The target was a DUF1292 domain-containing protein from the Terrabacteria group: MKVDTIVEMENGENFYIADETVQNGVKYYLANKVDENDEPTTDTKIFKETLDGNDIYLDVVKDESELNYLGAIFLANFSNDLEEEA

The starting binder was a 122-residue nanobody: QVQLQESGGGLVQAGGSLRLSCAASGNNFIIIGAGWYRQAPGKERELVAGIFDDDITFYADSVKGRFTISRDNAKNTVYLQMNSLKPEDTAVYYCAVVVTPRSNPRSLPFYWGQGTQVTVSS

The site ran from a target helix bearing Gly71, Phe74, Leu75 and Phe78, across strand residues such as Tyr16, Leu30 and Asn32, to an acidic loop around Pro40. The binder's CDR2 met the helix, CDR1 lay near the loop, and CDR3 reached both. Numbering is sequential along each chain, with no antibody scheme. All structures and binding outcomes here were predicted by computation, and none was measured.

The first variant, p.Ala34Ile with p.Pro105His, was predicted to bind on par with the starting design. Binder position 34 only grazed target Leu75 with either side chain. His105 gave up proline's packing on target Pro40, and the salt bridge from binder Arg102 to target Glu39 disappeared, suggesting that neither was essential. The starting design remained the running best.

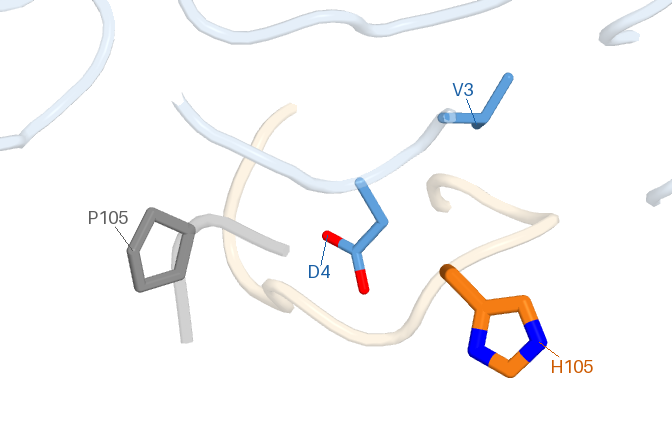
Binder p.Pro105His near target Val3 and Asp4, with the old binder laid onto the new pose, the old side chain gray, the new one orange and target residues blue. The close-ups each come from a single predicted structure, whose polar contacts are dashed; the text goes by what most predictions agree on, which may be fewer bonds.

The pair p.Arg106Gln and p.Phe110Tyr looked like a downgrade in the model and was dropped. Arg106 had packed against target Tyr16 and formed a salt bridge with Asp4, whereas neutral glutamine held no lasting contact. Tyr110 touched target Leu82 in place of Phe78 and Ser79. Either loss could have been responsible.

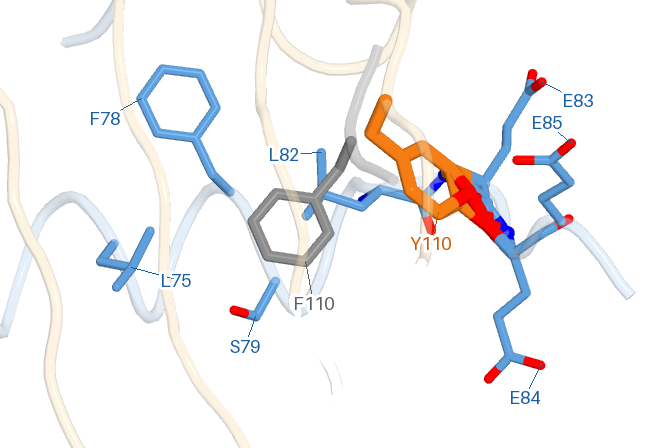
Binder p.Phe110Tyr near target Phe78, Ser79 and Leu82.

With p.Phe52Leu and p.Asp53Glu, predicted binding deteriorated sharply. Phe52 had nestled among target Leu30, Gly71, Phe74, Leu75 and Phe78, while Asp53 hydrogen-bonded to the backbone of target Thr44. Both changes were chemically conservative, yet the variant could not be placed reliably on the target and was discarded.

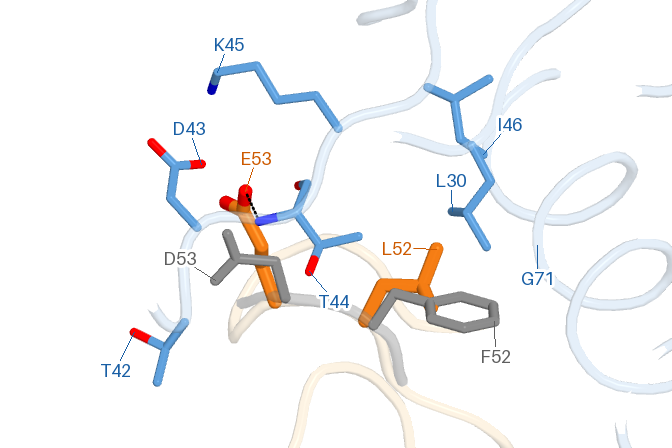
Binder p.Phe52Leu and p.Asp53Glu near target Leu30, Asp43, Thr44 and Gly71.

Combining p.Phe52Ser and p.Phe58Val was expected to weaken binding greatly. Phe58 had covered target Asn68, Gly71, Ala72 and Leu75, so this variant removed both CDR2 rings from the helix. Small side chains presumably could not cover that surface, and no dependable pose emerged.

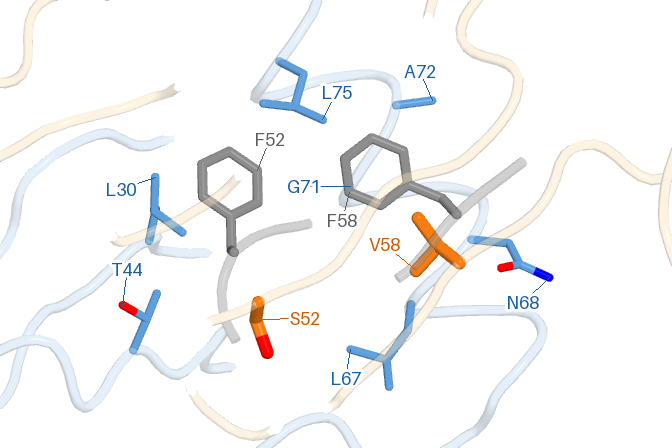
Binder p.Phe52Ser and p.Phe58Val near target Leu30, Gly71, Ala72 and Leu75.

The variant carrying p.Ile30Trp and p.Phe52Met was predicted to bind far more weakly than the running best. Flexible methionine still reached target Leu30, Phe74 and Leu75 but missed Gly71 and Phe78. In CDR1, Trp30 kept isoleucine's contact with target Thr42 and lost Pro40. Neither change was kept.

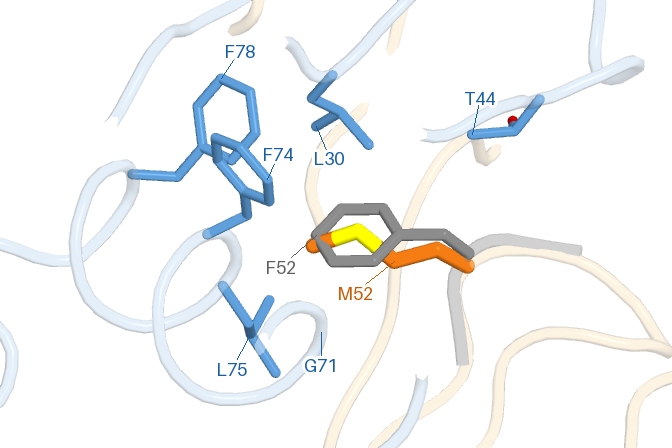
Binder p.Phe52Met among target Leu30, Phe74, Leu75 and Phe78.

Modelled together, p.Phe52Val and p.Phe110Ser looked like a severe downgrade. Both phenylalanines had rested on target Phe78, and their shorter replacements probably left that hydrophobic patch poorly covered. The binding pose became too uncertain to interpret.

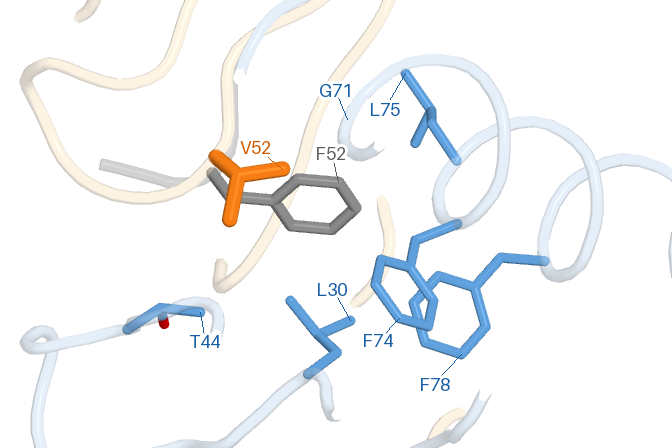
Binder p.Phe52Val near target Leu30, Phe74 and Phe78.

Next came p.Val98Thr with p.Pro105Ile, predicted to bind about as tightly as the running best. Threonine, similar in shape to valine, preserved the packing on target Phe78. Ile105 kept target Pro40 and added Tyr16, which binder Leu108 no longer touched. The starting design still stood.

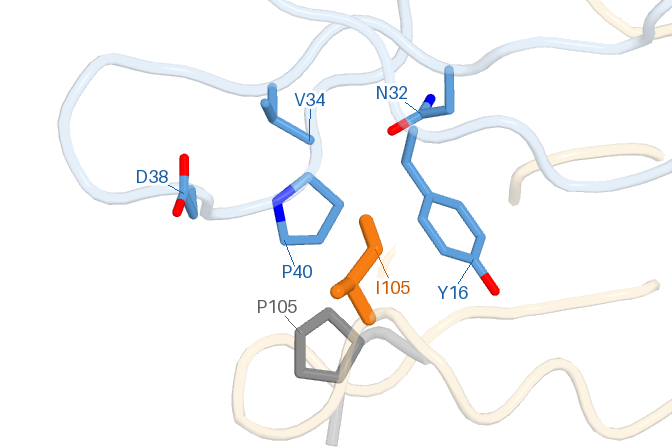
Binder p.Pro105Ile near target Tyr16 and Pro40.

After p.Leu108Arg and p.Pro109Tyr, computed binding improved. Arg108 lost leucine's contact with target Ala18 but kept Tyr16 and Phe78 and added a hydrogen bond to target Asn32; arginine can pack with its stem while bonding with its tip. Tyr109 brushed target Leu82, where proline had made no stable contact. Elsewhere, binder Leu47 met target Ala72, and the backbone of binder Tyr59 bonded to target Asn68. The credit could not be divided, and both changes entered the running best.

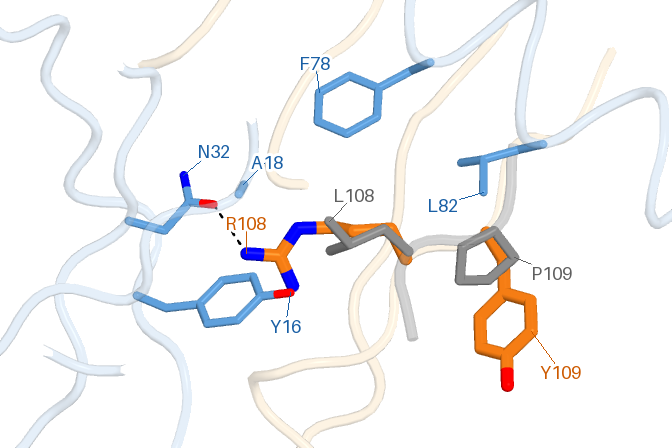
Binder p.Leu108Arg and p.Pro109Tyr near target Tyr16, Asn32, Phe78 and Leu82.

On that background, p.Ile32Asn was expected to improve binding. The CDR1 isoleucine had only skimmed target Asn32, Thr41 and Thr44, whereas asparagine hydrogen-bonded to the backbone of Thr41. A compact amide apparently suited this polar spot better, and it was carried forward.

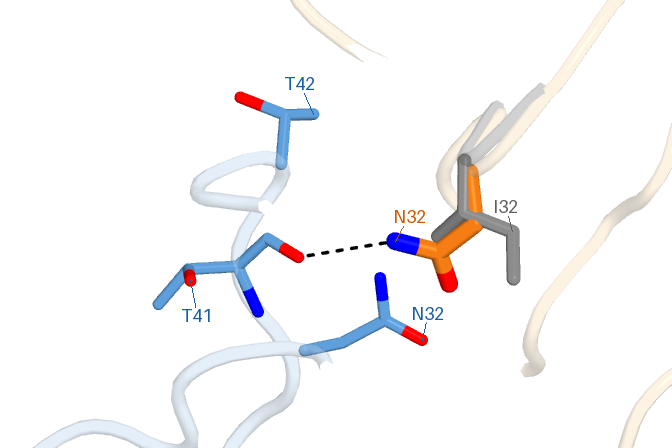
Binder p.Ile32Asn near target Asn32, Thr41 and Thr42.

The p.Asp53Thr and p.Tyr59Gln variant was predicted to bind much more weakly. Threonine removed a like-charge pairing with target Asp43, but it also lost the hydrogen bond to the Thr44 backbone, and binder Asn32 let go of target Thr41. Gln59 kept the backbone bond to target Asn68. Aspartate's hydrogen bond may have outweighed its repulsion, although the change was not tested alone.

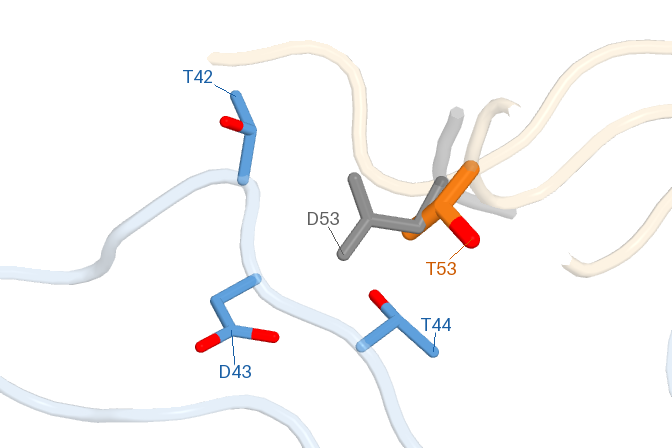
Binder p.Asp53Thr beside target Thr42, Asp43 and Thr44.

In the model, p.Phe52Leu with p.Phe110Leu looked like a large step down. Leu52 packed only on target Gly71, though its backbone still bonded to Thr44. Leu110 kept target Phe78 but lost Ser79 and Leu82. Hydrophobicity without the reach of the rings seemed insufficient.

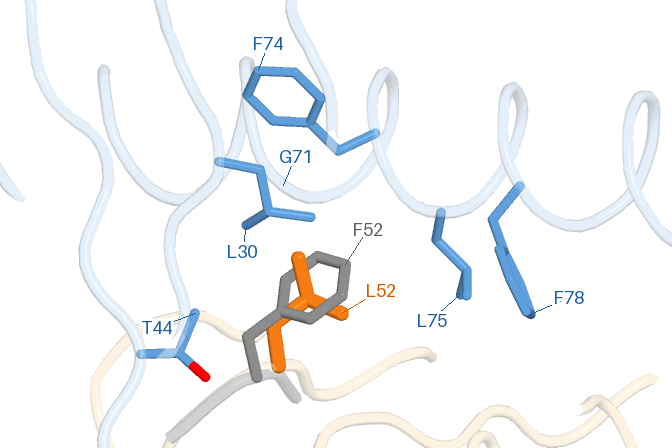
Binder p.Phe52Leu near target Thr44, Gly71 and Phe78.

The p.Pro101Tyr and p.Pro105Ile variant was predicted to hold the target about as well as the running best. Pro101 had scarcely reached target Pro40, and tyrosine found no lasting partner. Ile105 added target Ile6 and Glu39 to proline's Val34 and Pro40, while binder Arg106 lost Ile6. The extra contacts brought no evident gain, and both prolines stayed.

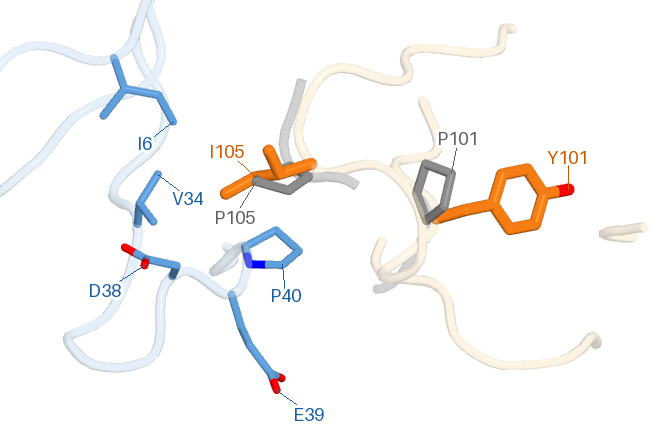
Binder p.Pro105Ile and p.Pro101Tyr near target Ile6, Val34, Glu39 and Pro40.

With p.Phe58Asp alone, predicted binding fell steeply. A short, charged side chain replaced the ring lying over target Gly71, Ala72 and Leu75, and the complex had no trustworthy pose. Aspartate probably both lost the packing and resisted burial against this largely nonpolar surface.

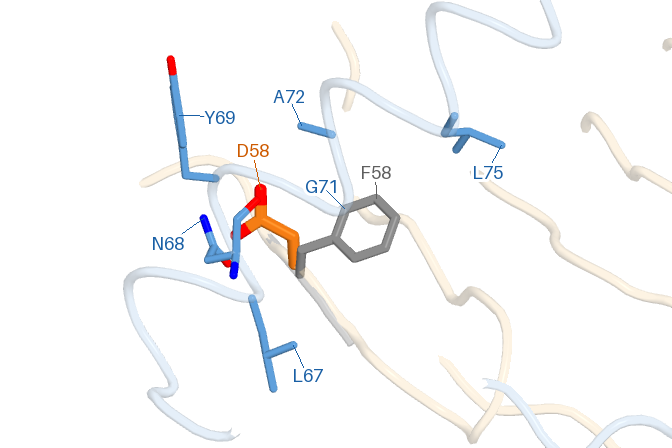
Binder p.Phe58Asp, laid onto the earlier design's pose, near target Asn68, Gly71, Ala72 and Leu75.

Together, p.Phe52Tyr and p.Tyr59Ser were expected to weaken binding. Tyr52 hydrogen-bonded to the backbone of target Gly71 and Leu75 but no longer packed on Phe74, Leu75 or Phe78. Ser59 preserved the backbone bond to target Asn68. This was the mildest setback involving position 52, perhaps because the ring survived, but it was still set aside.

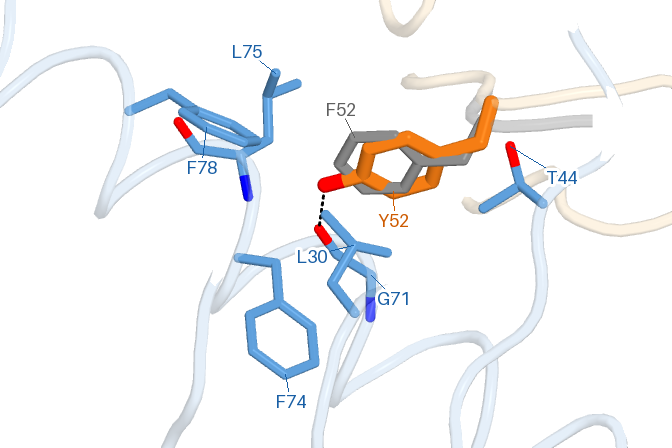
Binder p.Phe52Tyr near target Leu30, Gly71 and Leu75.

The p.Pro101Ser and p.Arg108Ser variant was predicted to bind far less well. Position 101 remained marginal, while Ser108 lost arginine's contacts with target Tyr16, Asn32 and Phe78. Binder Arg106 also lost its backbone bond to Tyr16. The shortening at 108 was the likelier cause, though the pair left that unproven.

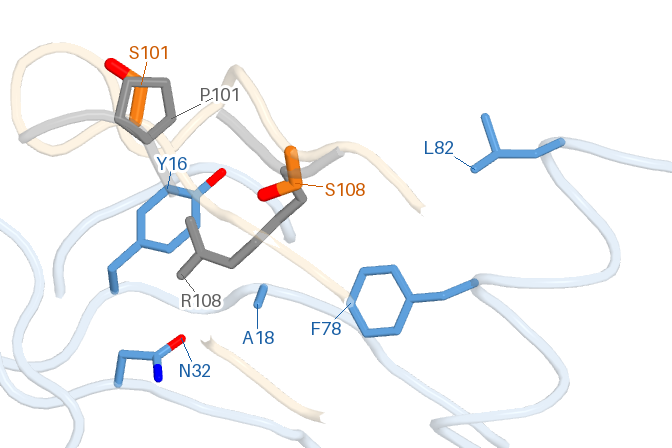
Binder p.Arg108Ser and p.Pro101Ser near target Tyr16, Asn32 and Phe78.

Modelling p.Phe52Ile with p.Phe110Gly pointed to a major downgrade. Ile52 retained target Leu30, Thr44 and Gly71 but missed Phe74, Leu75 and Phe78. Gly110, with no side chain, merely grazed target Leu82 and Glu83. The helix had again lost much of its cover.

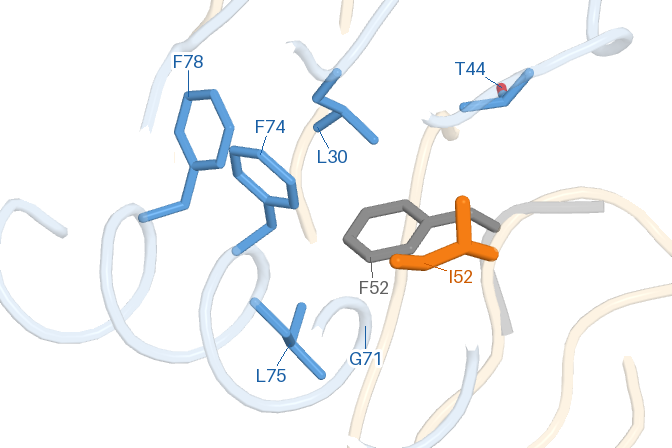
Binder p.Phe52Ile near target Leu30, Thr44, Gly71 and Phe78.

Taken alone, p.Asn32Arg was predicted to bind much less tightly than the running best. Arginine packed on target Tyr16 and abandoned the bond to the Thr41 backbone, while binder Ile30 and Thr100 both lost target Pro40. It was probably too long for the space beside the loop, so asparagine stayed.

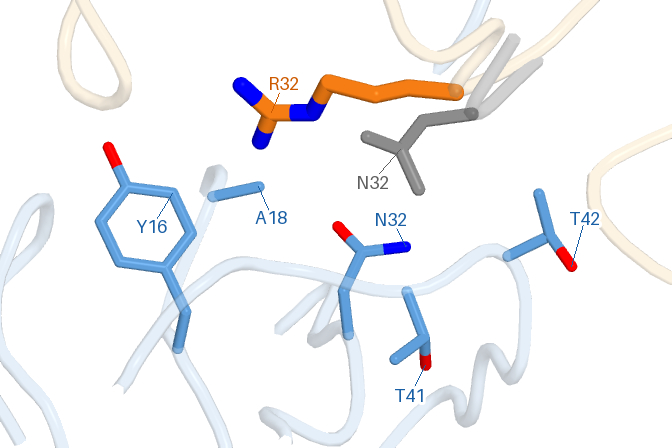
Binder p.Asn32Arg near target Tyr16, Asn32 and Thr41.

After p.Pro101Arg and p.Ser103Gly, predicted binding improved. Arg101 exchanged a glancing contact with target Pro40 for a salt bridge to Glu85 in the acidic tail. The backbone of Gly103 bonded to target Glu39, where serine had held nothing. Binder Gln1 and Tyr109 also engaged the tail, and Arg108 shifted from target Phe78 to Leu82. Added charge, a more flexible CDR3, or both may have helped, and the pair joined the running best.

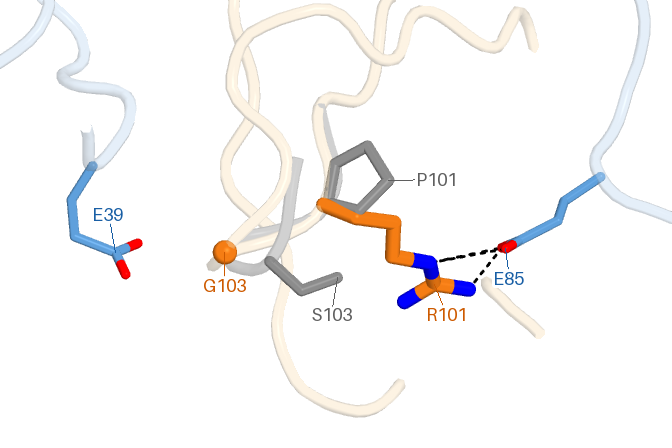
Binder p.Pro101Arg and p.Ser103Gly with target Glu39 and Glu85.

The change p.Arg108Ile was expected to leave binding about as it was. Isoleucine kept the packing on target Tyr16 and Leu82 without the hydrogen bond to target Asn32, while binder Tyr37 and Tyr109 picked up target Leu75 and Glu83, respectively. Packing may therefore have mattered more than charge at this position. Arginine was retained.

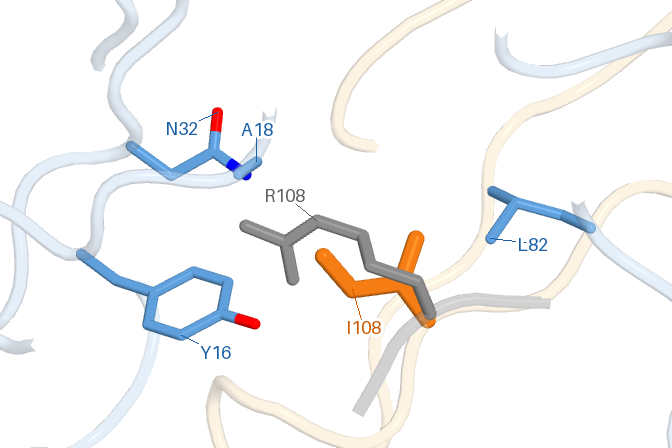
Binder p.Arg108Ile near target Tyr16, Asn32 and Leu82.

The overall best design carried p.Ile32Asn, p.Pro101Arg, p.Ser103Gly, p.Leu108Arg and p.Pro109Tyr. It was predicted to bind far better than the start, with a confidently modelled interface: QVQLQESGGGLVQAGGSLRLSCAASGNNFIINGAGWYRQAPGKERELVAGIFDDDITFYADSVKGRFTISRDNAKNTVYLQMNSLKPEDTAVYYCAVVVTRRGNPRSRYFYWGQGTQVTVSS

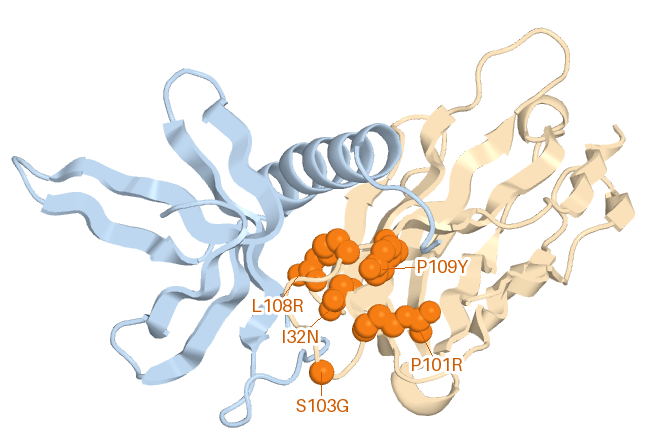
The whole final complex, with the target pale blue, the binder pale orange and side chains that differ from the start as orange spheres.

For this target, the predictions favored aromatic cover of the helix: binder Phe52 among target Leu30, Phe74, Leu75 and Phe78, Phe58 over Gly71 and Ala72, and Phe110 against Phe78 and Leu82. Every variant that replaced one of these fared worse, although only position 58 was tested alone. Along the target's Thr41 to Thr44 stretch, they favored short side chains that bond to backbone, namely binder Asn32 and Asp53.

In CDR3, the predictions favored Arg106 facing target Asp4, a side chain at 108 large enough to pack on target Tyr16, and Arg101 with Gly103 reaching target Glu85 and Glu39. Position 105 appeared tolerant. They argued against shrinking the aromatic anchors, putting aspartate on the nonpolar helix face, or placing arginine at binder position 32, even on so acidic a target.